# Substitutions in a nanobody designed against RecX

Target, the regulatory protein RecX from Gammaproteobacteria: MLELPENYKAIKEACLQYLIRREHSQQELLQKVSAKGFIKQDIIYVIAELIEQGLQSDARFAESYARSRVHKGFGPLRIQAELQQRGVSDCQFNSAVEDIAGSWQALLEQVYSKKYGNEAALDIKEKLKRSRFLQQRGFPNDMVHQLFKQRSL

Starting nanobody: QVQLQESGGGTVQPGGSLKLSCSAAPETDITKYFFGWFRQAPGQEREFVAGIRPSDGSTYYADSVKGRFTISRDNAMNAVYLQMNSVKAEDTAVYYCAAFEIGSSSPGGEREWYWGQGTQVTVSS

The site was largely helical. Target L16, I20 and L55 offered a hydrophobic patch, bordered by charged K12, E13, E23 and R60 and polar Q53. Numbering runs sequentially along each chain, without an antibody scheme.

All structures and binding changes here were computed from predicted interfaces, not measured. Each round modified the baseline, the best design up to that point.

## Round 1: R to E at position 53

This CDR2 substitution increased predicted affinity. Arginine had rested against target Q53 and hydrogen-bonded to its backbone. Glutamate instead contacted target L55 and formed a salt bridge with target K12, as did binder D56. Removing a positive charge near that lysine probably helped. The variant became the baseline.

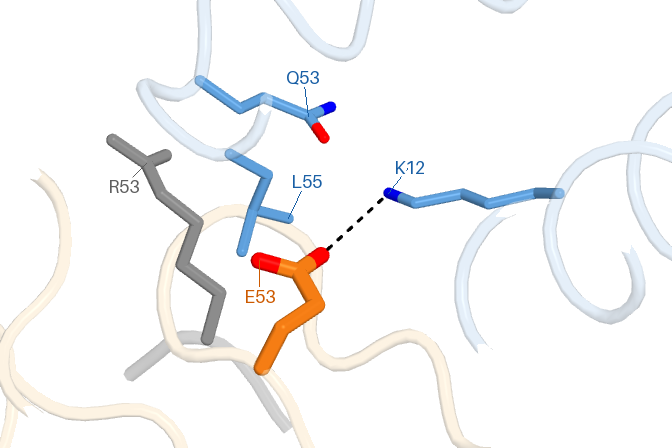
R to E at position 53 beside target K12, Q53 and L55, with the old side chain gray, the new one orange and target residues blue. In every panel, a dashed line is a polar contact in that particular model; the description keeps to bonds found in a majority of the models.

## Round 2: E to R at position 53, P to K at position 107

The modelled interaction became much weaker, and the baseline was kept. Arginine returned to target Q53, and both salt bridges to target K12 disappeared. In CDR3, proline had grazed target S64 and R67, while lysine found no lasting contact. The reversal at 53 plausibly explained some of the loss, although the lysine may have contributed.

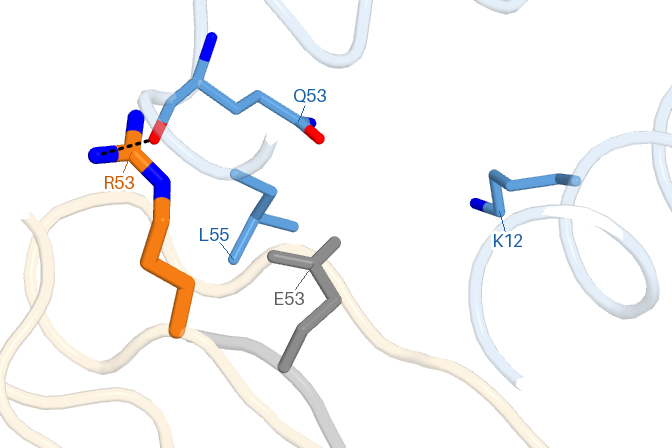
E to R at position 53, with target K12, Q53 and L55.

## Round 3: I to H at position 102, G to D at position 103, G to R at position 109

These CDR3 substitutions were predicted to impair binding severely and were dropped. The model could not place the variant reliably. Binder I102 had packed against target G54 and L55, G103 had brushed target G54 and R60, and G109 had hydrogen-bonded, backbone to backbone, with target E23. Replacing two glycines may have distorted the loop, but no single cause was isolated.

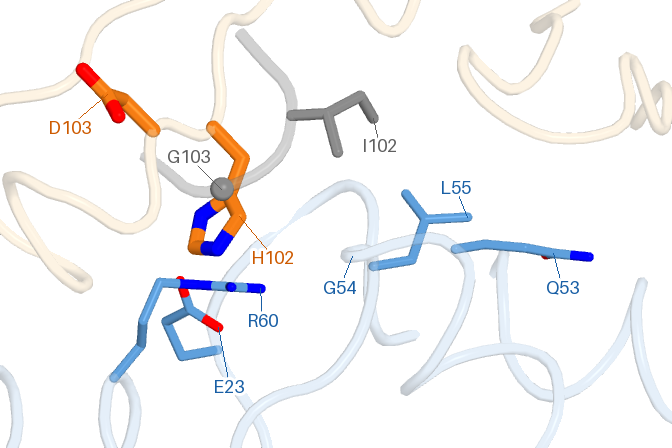
I to H at position 102 and G to D at position 103, overlaid on the baseline pose near target G54, L55 and R60.

## Round 4: G to R at position 103

Predicted affinity fell sharply, so glycine stayed. Where it had hardly touched the target, arginine formed salt bridges with target E63 and D99. Across the interface, however, binder E53 lost its packing on target K12 and L55, and binder D56 lost its salt bridge. The long side chain apparently gained new partners by shifting the nanobody away from better ones.

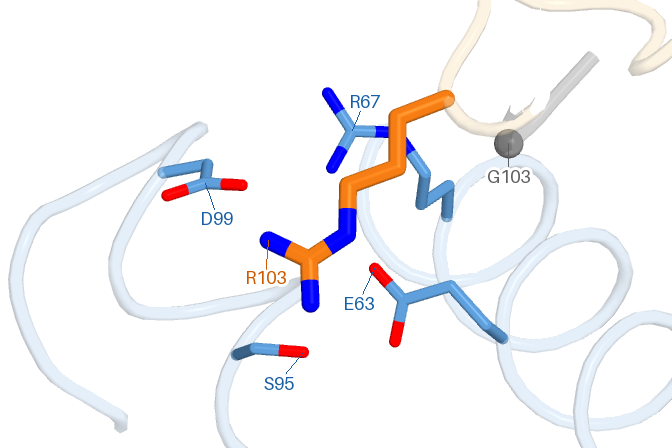
G to R at position 103, with the earlier binder overlaid on the new pose near target E63, R67 and D99.

## Round 5: Y to T at position 60, G to D at position 103

This pair was far inferior by the score and was discarded. No dependable pose emerged. Binder Y60, in CDR2, had covered target L16, Q17 and I20, and a small polar threonine might have covered them poorly. Position 103 was also suspect, since replacing its glycine alone had already been costly.

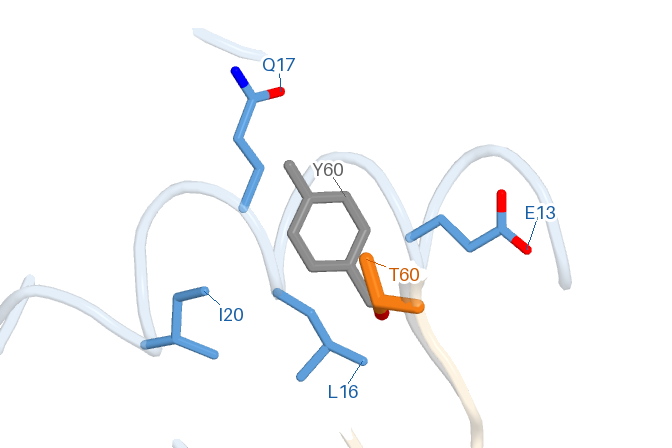
Y to T at position 60, overlaid on the baseline pose near target L16, Q17 and I20.

## Round 6: E to L at position 53, S to A at position 104

Together, these substitutions were expected to enhance affinity, and both were carried forward. Leucine gave up the salt bridge to target K12 and lay only loosely against that residue and target L50, Q53 and L55. In CDR3, alanine skimmed target E23 and R60 just as serine had. Binder F100 gained packing on target L55, while binder S105 lost contact with target E23. These contacts did not clearly explain the gain, but an acid at 53 was evidently dispensable.

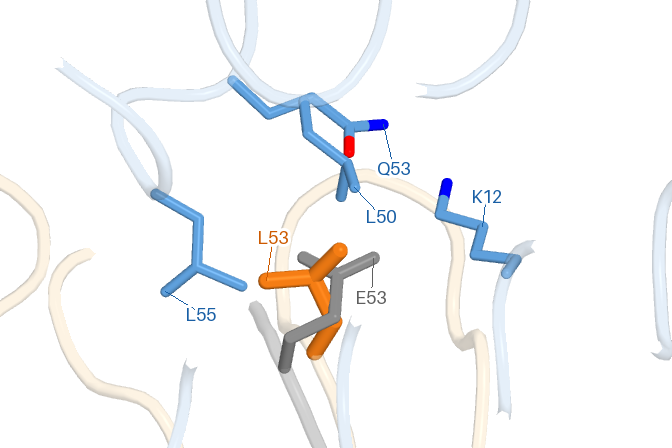
E to L at position 53, with target K12, L50, Q53 and L55.

## Round 7: T to R at position 31, Y to V at position 60, R to K at position 111

The modelled interaction grew stronger, making this variant the baseline. Position 31, in CDR1, had no persistent target contact before or after. Valine at 60 kept tyrosine's packing on target E13, L16 and Q17 but not I20. In CDR3, lysine retained arginine's salt bridge to target E23 and packing on I20, while losing hydrogen bonds to the target backbone.

Elsewhere, binder F34 gained contact with target L16, and binder Y61 a backbone hydrogen bond to target E13. The compact valine may have let the helix sit closer, though its effect was not isolated.

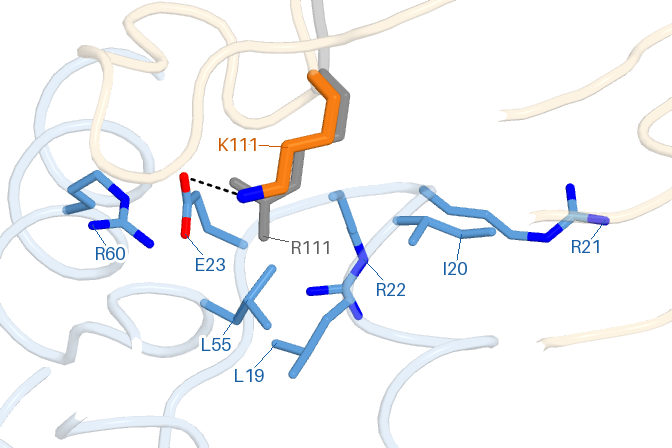
R to K at position 111, with target L19, I20, R21, E23 and L55.

## Round 8: K to R at position 111

Predicted affinity was essentially unchanged, and lysine remained. Arginine restored hydrogen bonds to the backbone of target L19 and L55, while both residues packed on target I20 and paired with E23. Their shared charge and length seemed to matter more than the extra bonds. The previous gain therefore probably arose at position 31 or 60, or both.

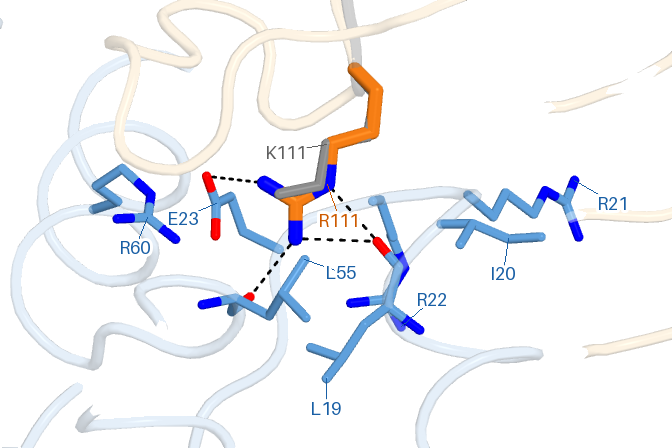
K to R at position 111, with target L19, I20, E23 and L55.

## Round 9: I to L at position 102

The variant scored about level with the baseline and was not adopted. Leucine kept isoleucine's packing on target L55 but lost that on G54, which instead formed a backbone hydrogen bond with binder G103. The two hydrophobic isomers appeared interchangeable here.

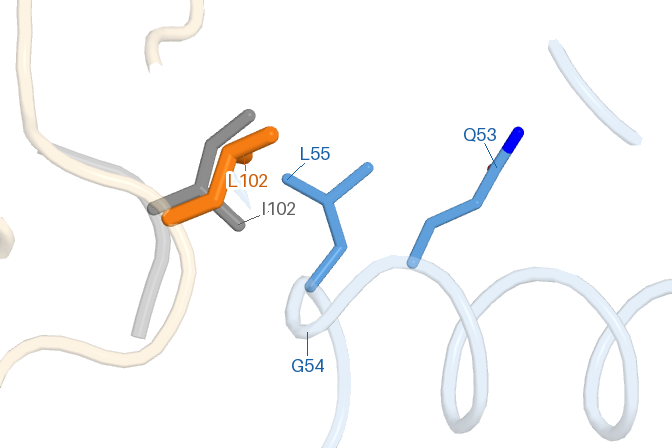
I to L at position 102, with target Q53, G54 and L55.

## Round 10: D to R at position 56, V to A at position 60, S to D at position 106

This combination was expected to reduce affinity greatly and was set aside. Its placement on RecX was uncertain. In CDR2, D56 had paired with target K12 and hydrogen-bonded to target Q53, and V60 had packed on the helix. In CDR3, S106 had hydrogen-bonded to target E23. Arginine near K12 and aspartate near E23 could each have caused repulsion, while alanine offered less packing surface.

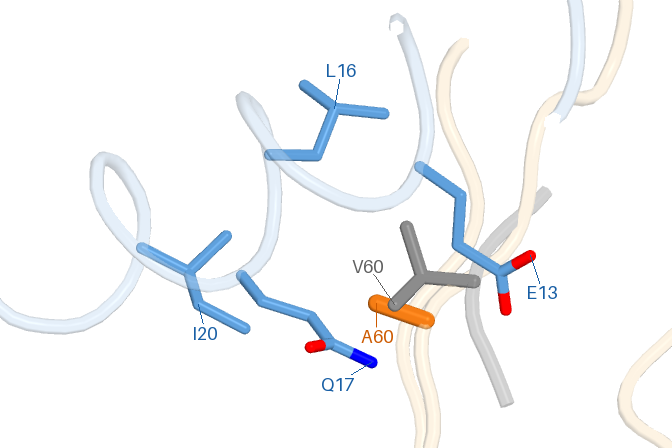
V to A at position 60, with target E13, L16, Q17 and I20.

## Round 11: G to H at position 103, K to E at position 111

Predicted affinity decreased steeply, leaving the baseline in place. The model settled on no trustworthy arrangement. Glutamate put a negative charge where lysine had paired with target E23, and histidine added bulk near target G54 and R60. Either could have disrupted CDR3.

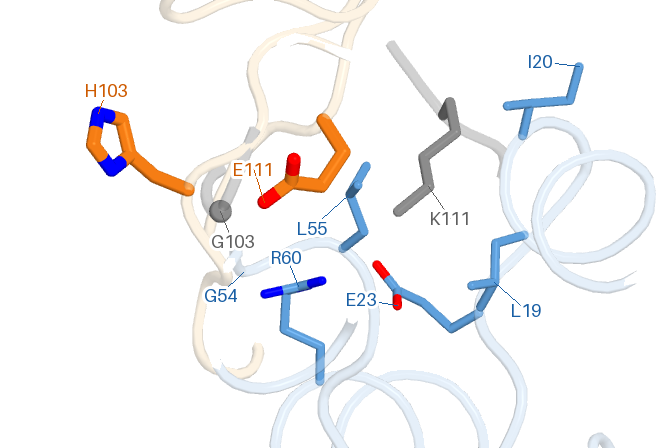
K to E at position 111 and G to H at position 103, overlaid on the baseline pose near target E23, G54 and R60.

## Round 12: F to Y at position 34, L to D at position 53

The pair was predicted to impair binding and was not kept. In CDR1, tyrosine packed on target L16 and I20 as phenylalanine had. Aspartate exchanged leucine's contact with target L55 for a salt bridge to K12, while binder D56 and Y61 lost hydrogen bonds to target Q53 and E13, respectively. Added polarity beside the hydrophobic patch, from either substitution, may have outweighed the new ion pair.

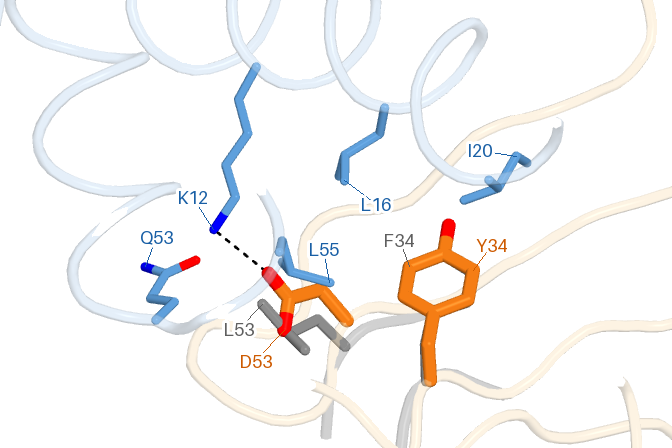
F to Y at position 34 and L to D at position 53, with target K12, L16, I20 and L55.

## Round 13: S to L at position 58, A to Y at position 104

The modelled interaction weakened, so neither substitution was retained. In CDR2, leucine packed against target K9 and K12 but could not reproduce serine's hydrogen bond to K12. Tyrosine, like alanine, only brushed target R60. Binder F34 also lost target L16. These losses may have outweighed new contacts with target Q53 and G54.

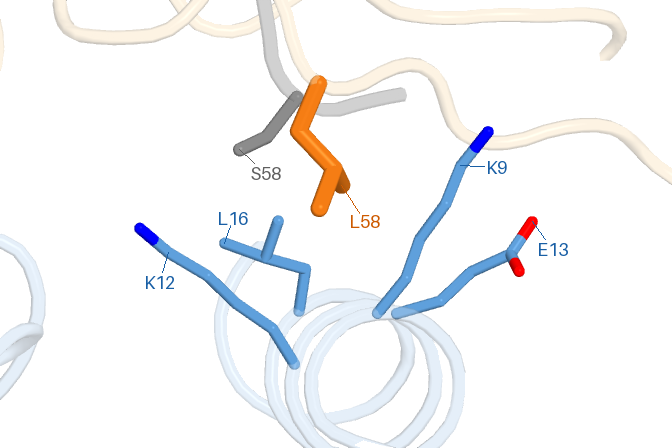
S to L at position 58, with target K9, K12, E13 and L16.

## Round 14: F to A at position 100

This CDR3 substitution caused a large decrease in predicted affinity and was rejected. Phenylalanine had spanned target I20 and L55, whereas alanine held neither. Binder F34 lost target L16, and binder K111 lost its salt bridge to target E23. The ring probably both filled the hydrophobic patch and supported neighboring contacts.

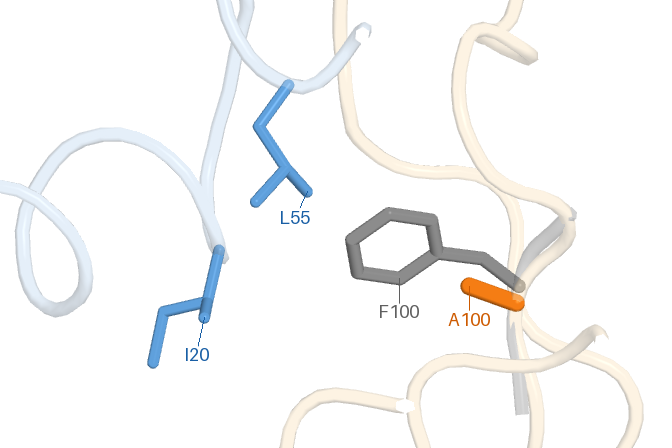
F to A at position 100, with target I20 and L55.

## Round 15: I to T at position 102

The modelled interaction was about as strong as before, and isoleucine stayed. Threonine lost packing on target G54, kept target L55 and hydrogen-bonded to the backbone of target Q53. That bond may have compensated for its smaller hydrophobic surface.

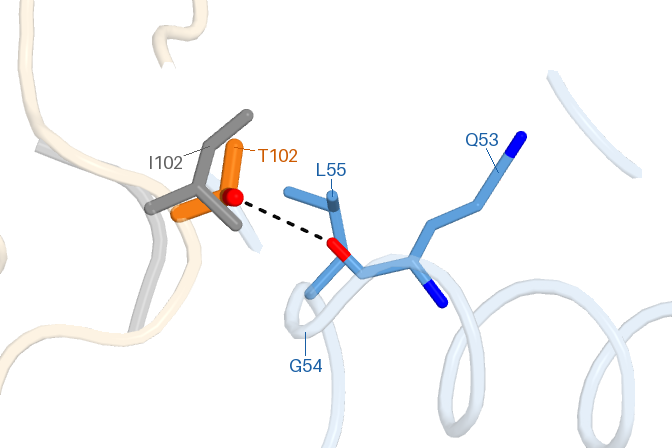
I to T at position 102, with target Q53, G54 and L55.

## The final design and what RecX favors

The best design came from round 7: QVQLQESGGGTVQPGGSLKLSCSAAPETDIRKYFFGWFRQAPGQEREFVAGILPSDGSTVYADSVKGRFTISRDNAMNAVYLQMNSVKAEDTAVYYCAAFEIGASSPGGEKEWYWGQGTQVTVSS

It carried R31, L53, V60, A104 and K111. Its predicted interface was confidently placed and far superior by the score to the starting one.

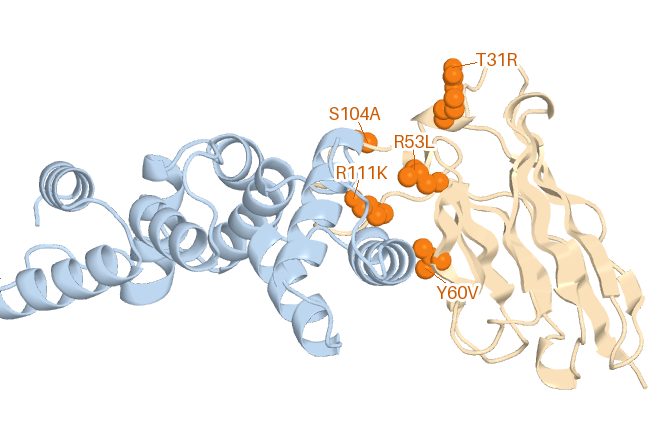
The final complex, with RecX pale blue, the nanobody pale orange and side chains differing from the start as orange spheres.

The predictions favored a hydrophobic core over target L16, I20 and L55. Binder F100 had the clearest individual support, with F34 and F48 packing alongside it. Valine suited position 60, and the best design had leucine at 53. Position 102 accepted isoleucine, leucine or threonine.

Around that core, the predictions favored complementary polar groups: binder D56 and S58 at target K12, framework K66 at target E13, and S106 with lysine or arginine at 111 facing target E23. They argued against shrinking F100, placing arginine at 53 or replacing G103. Charge reversals at 56 and 111 also looked unfavorable, though these were tested only in combinations. An added salt bridge was no guarantee of higher predicted affinity when existing contacts were lost.